# Mutational analysis of a nanobody designed against a BolA family regulator

The target was a BolA family transcriptional regulator from unclassified Rickettsiales: MKIKIYHKLKSFFDPSILEVENESELHKGHSQSPNSGNSHFFVKIKSQKLSNVSKVNGQRMIYDVLSEEMSNEIHALRIKILY

The starting nanobody, numbered sequentially along its chain, was: QVQLVESGGSLVQPGGSLRLSCAASGRTSDLPMMGWFRQAPGKEREFVAAINTLRDTINYADSAKGRFTLSRDNTKNTVYLQMNSLKPDDTAVYYCAASDKVSRRFLLSDADYWGQGTQVTVSS

Modelled complex:
């Protein structure tokens, strides 16, 4: 999942900075949390395509690129946009 | 940090209505998830309703569907819970919660910020 997220974001945004981290282990063992090991991700990104949009709209763009993964395997996504 | 302040809790008769407010303040950024949980005496805190601000989608617990309406004032960083047709089973402390994460469901473990709660009592 991490590699899939990285390639999709790399392809769409052509970023100067892209970090994708799997944070699923931080949430393992919670009674209602998914146990798949691909449930929680962190994205840190800097891209010219994000530099002229609001923080909210930038987060929406990232969510939209990953919309299939968000509907299936990803439970929660934490996003940090660098400007 | 982000601070959440609830208001609007009161004593009402069965069948009555209340409107709860939650104002976000402090280092306010657009929070992708905001919503309401509740805790009745002797019970675990349970989900009521939440908004995903990135999709403008609202999800309700089954117990709230058809009676409660969540709304947001974009100009005030405030969410509201309109509660109609209140029943004694709705008696609880209602908590505002928010998260820096966007998620498919707003789980108790996903909440990063909590308010102090506002008491709602439904009794004759």
């Amino acid at each position: 999942m991490k590699i899939k997220i990285y390639h999709k974001l790399k392809s769409f945004f052509d970023p100067s900075i892209l970090e994708v981290e799997n944070e699923s282990e931080l949430h393992k063992g919670h009674s209602q949390s998914p146990n798949s090991g691909n449930s929680h991700f962190f994205v840190k990104i800097k891209s010219q395509k994000l530099s002229n949009v609001s923080k909210v709209n930038g987060q929406r763009m990232i969510y939209d690129v990953l919309s299939e993964e968000m509907s299936n395997e990803i439970h929660a996504l934490r996003i940090k946009i660098l400007y | 940090q982000v601070q959440l302040v609830e208001s609007g809790g009161s004593l009402v008769q069965p069948g009555g209505s209340l409107r709860l407010s939650c104002a976000a303040s402090g280092r306010t950024s657009d929070l992708p998830m905001m919503g309401w949980f509740r805790q009745a005496p002797g019970k675990e805190r349970e989900f009521v309703a939440a908004i995903n601000t990135l999709r403008d989608t609202i999800n309700y617990a089954d117990s709230a569907k058809g009676r409660f309406t969540l709304s947001r004032d974009n100009t005030k960083n405030t969410v509201y819970l309109q509660m109609n047709s209140l029943k004694p089973d709705d008696t609880a402390v209602y908590y505002c919660a928010a998260s820096d994460k966007v998620s498919r469901r707003f789980l108790l473990s996903d909440a990063d910020y909590w308010g102090q709660g506002t008491q709602v009592t439904v009794s004759s």

All structures and binding outcomes described here were computed, and none was measured.

## CDR3 and neighbouring loop positions

For the nanobody mutations S29F, D100Y and V102I, the prediction was weaker binding than the starting design. S29 and D100 had made no consistent contact, whereas V102 had rested against target Y63 and L77, its backbone hydrogen-bonded to that of L77. The variant could not be placed reliably on the target. Isoleucine may have crowded a snug site, although either new aromatic ring could also have been responsible. The starting design remained the parent, the best design so far.

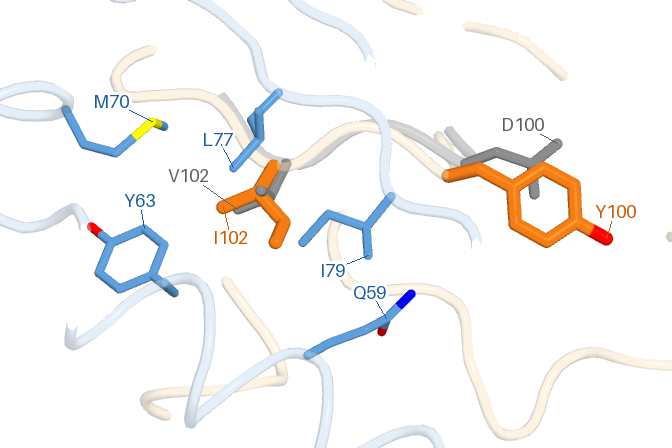
V102I and D100Y are shown near target Y63, M70 and L77, with old side chains gray, new ones orange and target residues blue. In every panel, a dashed line is a polar contact in that particular model; the description keeps to bonds found in a majority of the models.

The combination N52P, L107Q and S109I was of interest because it impaired predicted binding. In the parent, N52 grazed target Y63, L107 lay against target Q32 and H75, and S109 met target H30. No dependable complex emerged, so a loss of nonpolar contact could not be distinguished from distortion of CDR2 by proline. The variant was discarded.

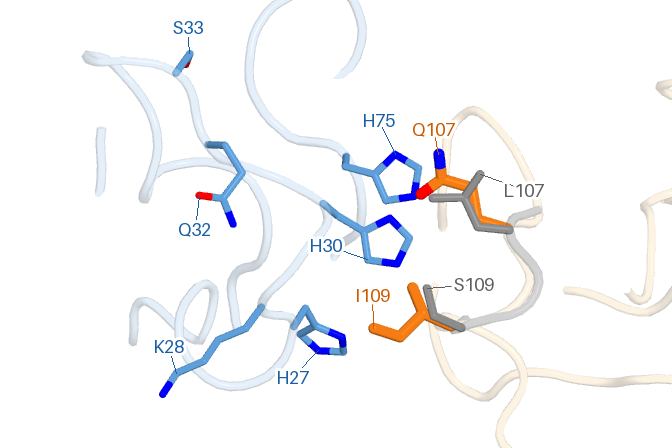
L107Q and S109I are shown with target H30, Q32 and H75.

## CDR1, CDR2 and the helix around target R60

Relative to the parent, P32L was predicted to bind about equally well. Proline had made no stable contact, and leucine only brushed target Q59 and L77. Binder L54 gained contact with target Y63, but binder T53 and D56 lost their bonds to target R60, and binder L107 left target Q32. These changes may have cancelled out, and the parent was retained.

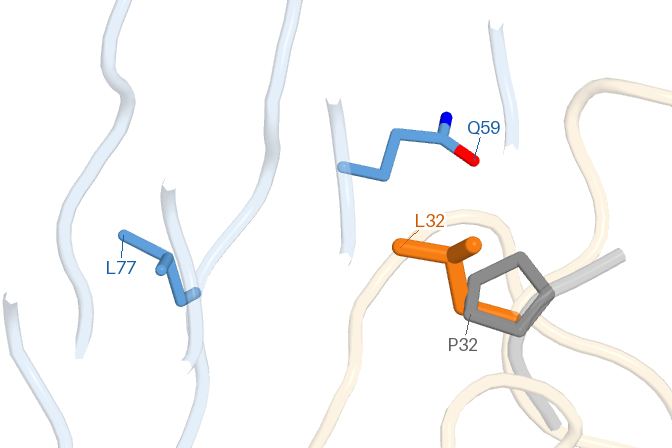
P32L is shown beside target Q59 and L77.

With D56N, modelled binding held steady. The aspartate had formed a salt bridge with target R60, which the neutral asparagine scarcely reached. That charge pair therefore appeared dispensable, perhaps because water competed for both partners. The parent was again unchanged.

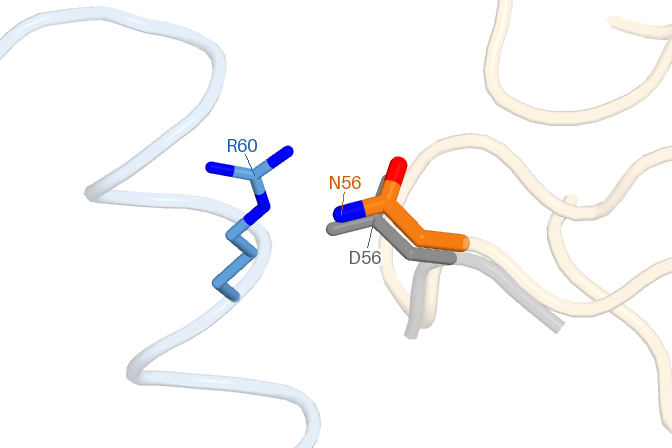
D56N is shown beside target R60.

For T53V, the prediction was improved binding. Both residues hydrogen-bonded to target R60 through the backbone, so exchanging a hydroxyl for a methyl group left the direct contact intact. The adjacent binder L54, however, lost its backbone hydrogen bond to target R60 and settled against target Y63. Valine may have favored a better-seated loop, although the same Y63 contact had accompanied P32L without net benefit. This variant became the parent.

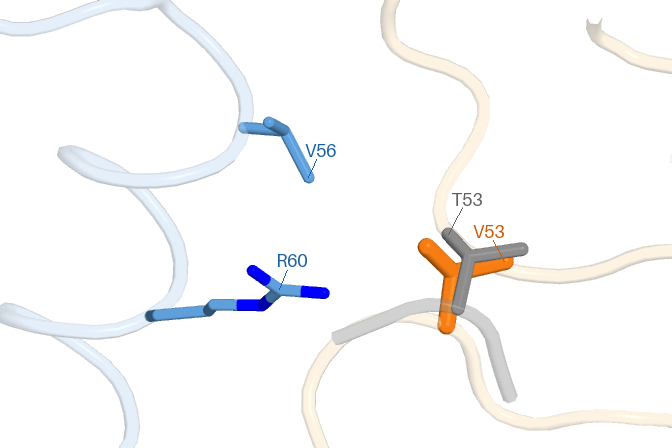
T53V is shown with target V56 and R60.

The set D30Y, L54Y, R55Y and L107S was notable for sharply impairing predicted binding. In the new parent, D30 touched target K55 and made a backbone hydrogen bond to target Q59, while L54 nestled among target Q59, R60 and Y63. R55 leaned on target Y63 and paired with the charge of target D64, and L107 met target Q32 and H75. The variant gave no reliable complex and was dropped. The tyrosines may have been too bulky for the helix face, and the salt bridge was necessarily forfeited.

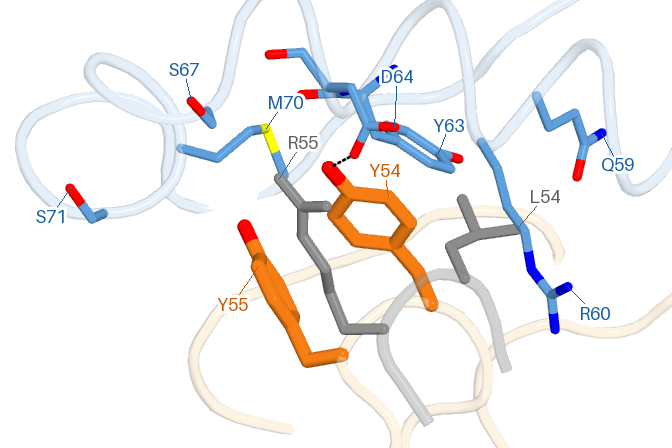
L54Y and R55Y are shown with target Q59, R60, Y63 and D64.

Compared with the parent, a variant bearing D30G, L54N and D56E was expected to bind far worse. Its position on the target was unresolved. Glycine removed the side chain beside target K55, asparagine replaced the nonpolar group against target Y63, and glutamate lengthened the partner of target R60. Loss of the leucine was a plausible cause, but it was not tested separately. None of the mutations was kept.

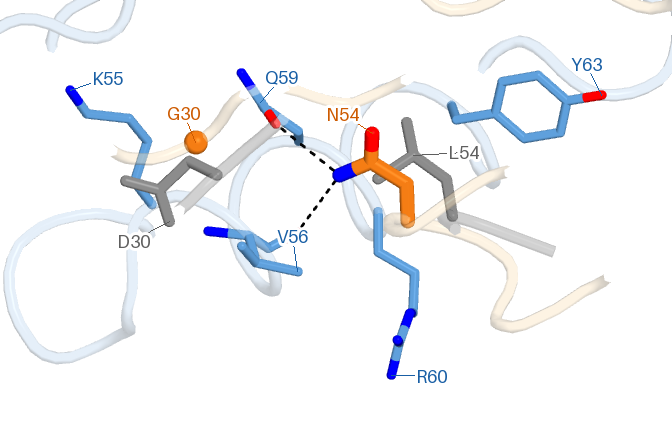
L54N and D30G are shown with target K55, Q59, R60 and Y63.

## The surface from target M70 to R78 and its surroundings

With P32L, D56N and R104P, predicted binding weakened. R104 had lain along target M70 and S71, hydrogen-bonded to the backbones of target M70 and I74, and paired its own backbone with that of target H75. Proline, which lacks both the guanidinium group and a backbone NH, merely rested against that histidine. L32 skimmed target Q59 and L77, and N56 gave up the salt bridge to target R60. New hydrogen bonds from binder L54 and S103, accompanied by losses elsewhere, evidently did not compensate, and the parent stood.

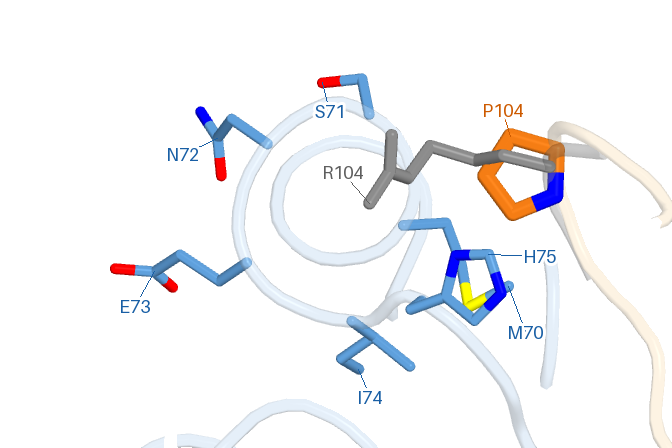
R104P is shown with target M70, S71, I74 and H75.

For D30E, L54W, R104S and L107Y, the prediction was much weaker binding. Serine could not match the reach of arginine toward target M70 and I74, while large rings replaced the leucines facing target Y63 and H75. Both lost contacts and crowding were possible, but no trustworthy complex was available to separate them. The variant was set aside.

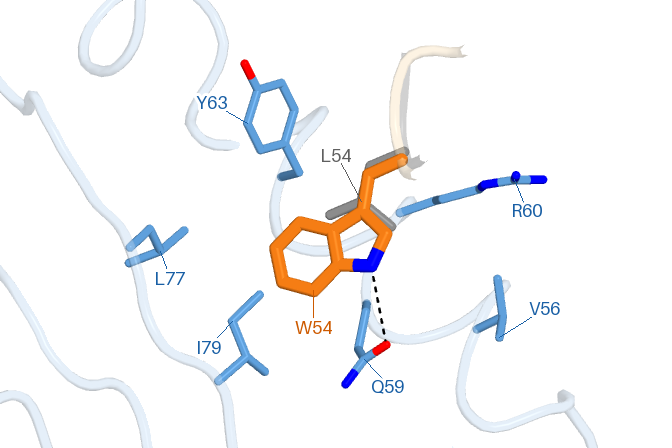
L54W is shown with target Q59, R60, Y63 and L77.

The combination D30N, D56S and K101E merited attention because it severely impaired modelled binding. K101 had extended across target A76 and R78, D30 had adjoined target K55, and D56 had paired with target R60. Although glutamate might seem a natural partner for the nearby target arginine, the variant found no convincing placement and was rejected. Its shorter chain may have covered the strand less well, but the other charge changes confounded that reading.

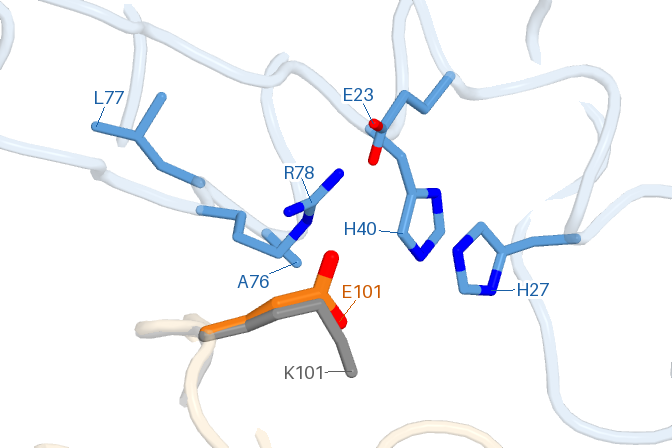
K101E is shown with target H40, A76 and R78.

Relative to the parent, R104P alone was predicted to bind worse. Proline kept contact with target M70 but lost target S71 and the hydrogen bonds to target M70, I74 and H75. Binder D110 gained packing against target H75, apparently too little to offset those losses. Proline was thus unfavorable in this background and was not adopted.

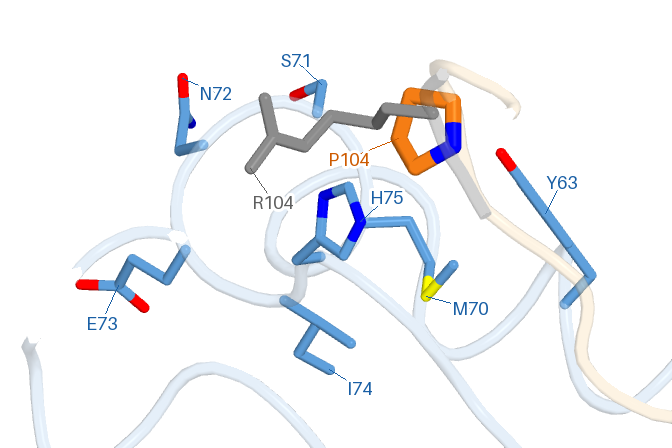
R104P is shown with target Y63 and the segment from M70 to H75.

With P32L, R104P and L108P together, predicted binding improved. L32 made fuller contact with target Q59 than proline had, P104 again retained only target M70, and P108 lost a faint contact with target Q32. Binder D30 and S103 also ceased to lie against target K55 and H75, respectively. These contacts did not readily explain the gain. Because R104P had been unfavorable alone and alongside P32L and D56N, the two prolines may have jointly shaped CDR3, though L108P was never isolated. All three mutations passed into the new parent.

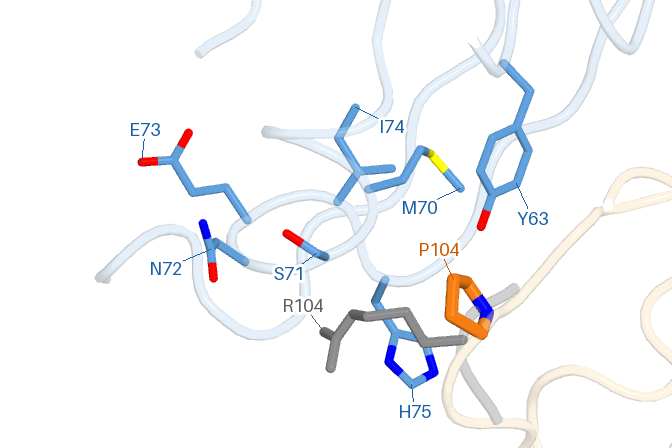
R104P is shown in this variant with target Y63, M70 and H75.

## Supporting positions and the contacts around target Y63

For M34V, D56N, T57S and D100E, the prediction was stronger binding. Only binder position 56 engaged the target, exchanging its salt bridge with target R60 for a hydrogen bond. The other positions made no persistent contact before or after. Since D56N alone had been neutral in the starting design, an indirect effect on loop conformation was plausible, but no single mutation could be credited. The variant became the parent.

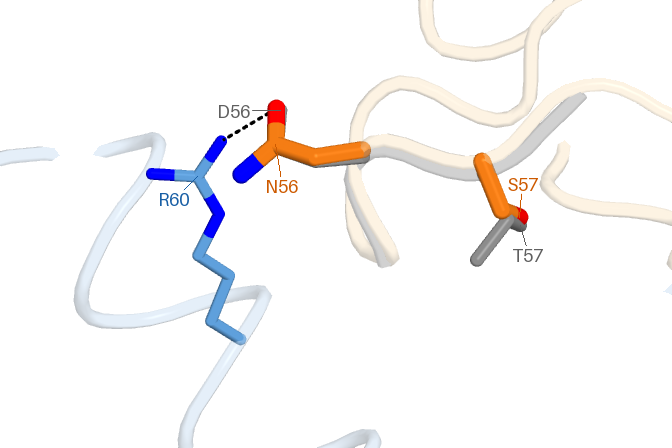
D56N and T57S are shown with target R60.

The set R55W, N56S, V102F and D110Q was informative in that it greatly impaired predicted binding. R55 and V102 had both contacted target Y63, while N56 and D110 had hydrogen-bonded to target R60 and H75, respectively. No credible binding mode remained, and the parent was kept. Phenylalanine may have overfilled the space between target Y63 and L77, although every mutation altered an existing contact.

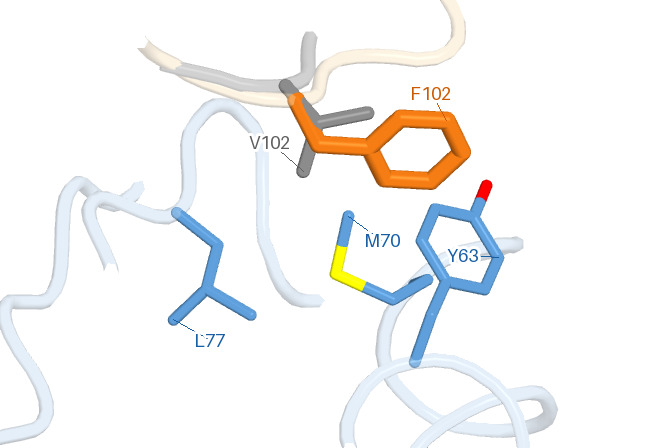
V102F is shown near target Y63, M70 and L77, with the variant laid onto the earlier design's pose.

Compared with the parent, a variant carrying S29T, L32A and S103T was expected to bind much more weakly. S29 had had no regular partner, L32 had met target Q59, and S103 had sat against target A76. Alanine may have left a gap, or branched threonine may have crowded the strand, but the modelled complex was too uncertain to decide. The variant was not carried forward.

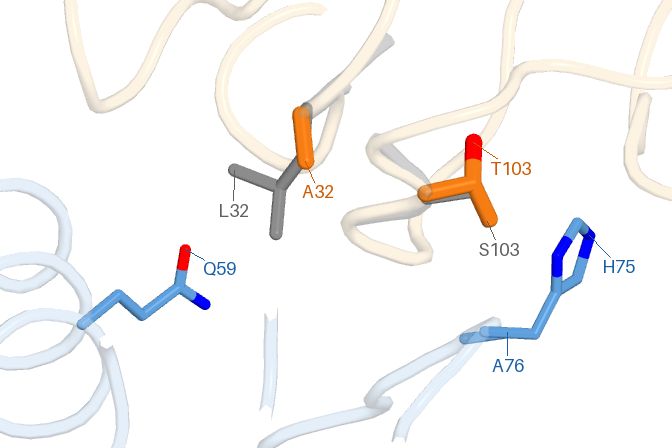
S103T and L32A are shown with target Q59, H75 and A76.

With L32F, N52S, L54E and V102T, computed binding weakened greatly. The mutations put a charge at L54 and a hydroxyl at V102, both formerly nonpolar partners of target Y63. They also enlarged the residue against target Q59 and shortened N52, which had only grazed the tyrosine. The variant lacked a well-defined placement, possibly reflecting the cost of burying polar groups, and was discarded.

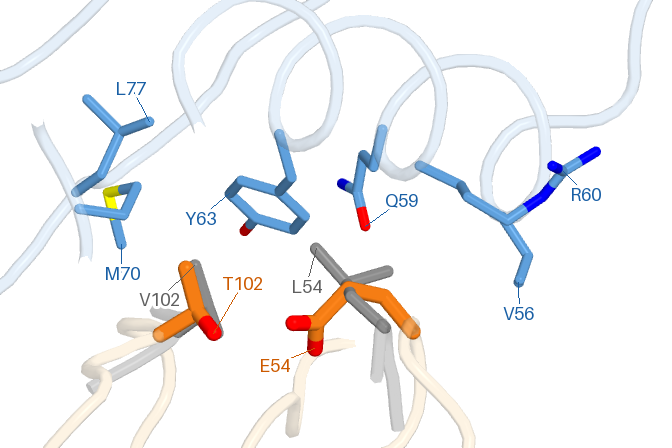
V102T and L54E are shown with target R60, Y63 and L77.

For L54I, N56D, V102I and P104R, the prediction was far weaker binding. The reversions replaced the partners of target R60 and M70, while the isoleucines reshaped the side chains against target Y63. No reliable complex was obtained, and the parent stayed. D56 and R104 had been accommodated earlier, which cast suspicion on the isoleucines, although arginine might no longer have suited a loop containing P108.

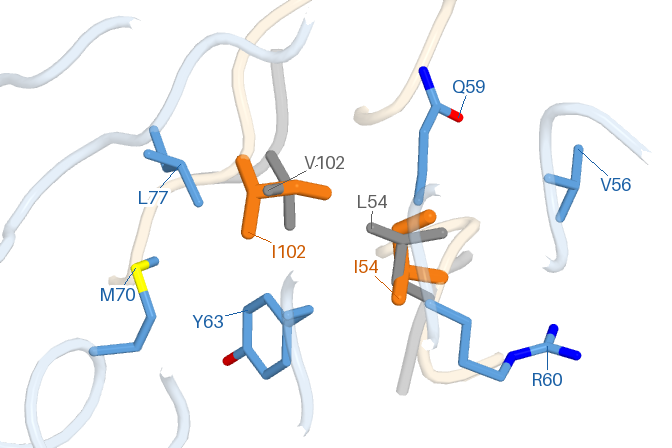
L54I and V102I are shown with target Q59, Y63, M70 and L77.

## The resulting interface

The best design overall carried P32L, M34V, T53V, D56N, T57S, D100E, R104P and L108P, and was predicted to bind far better than the start. Its sequence was: QVQLVESGGSLVQPGGSLRLSCAASGRTSDLLMVGWFRQAPGKEREFVAAINVLRNSINYADSAKGRFTLSRDNTKNTVYLQMNSLKPDDTAVYYCAASEKVSPRFLPSDADYWGQGTQVTVSS

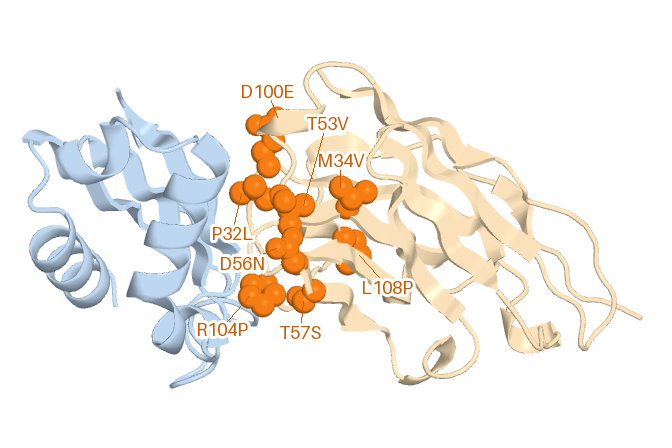
The whole final complex is shown with the target pale blue, the binder pale orange and side chains that differ from the start as orange spheres.

The predictions favored a binder that approached target Y63 with modestly sized aliphatic side chains from both CDR2 and CDR3. Binder L54 covered target Q59, R60 and Y63, while binder V102 contacted target Y63 and L77 and hydrogen-bonded to the strand backbone. Along the helix, target R60 bonded to the backbones of binder V53 and L54 and to binder N56, where a negative charge appeared unnecessary. The acidic binder D30 paired with target K55, the nonpolar binder L32 met target Q59, and the long side chain of binder R55 flanked target Y63.

In CDR3, the favored arrangement placed a long K101 over target A76 and R78, a small S103 against target A76, and nonpolar L107, polar D110 and the R105 backbone around target H75. Binder P104, against target M70, was favored only in the company of L32 and P108.

The predictions argued against introducing that proline alone, and against aromatic, polar or even isoleucine replacements at binder positions 54 and 102. Every variant altering either position fared worse, though each also carried other mutations. Predicted gains came from preserving that leucine and valine while adjusting the loops around them.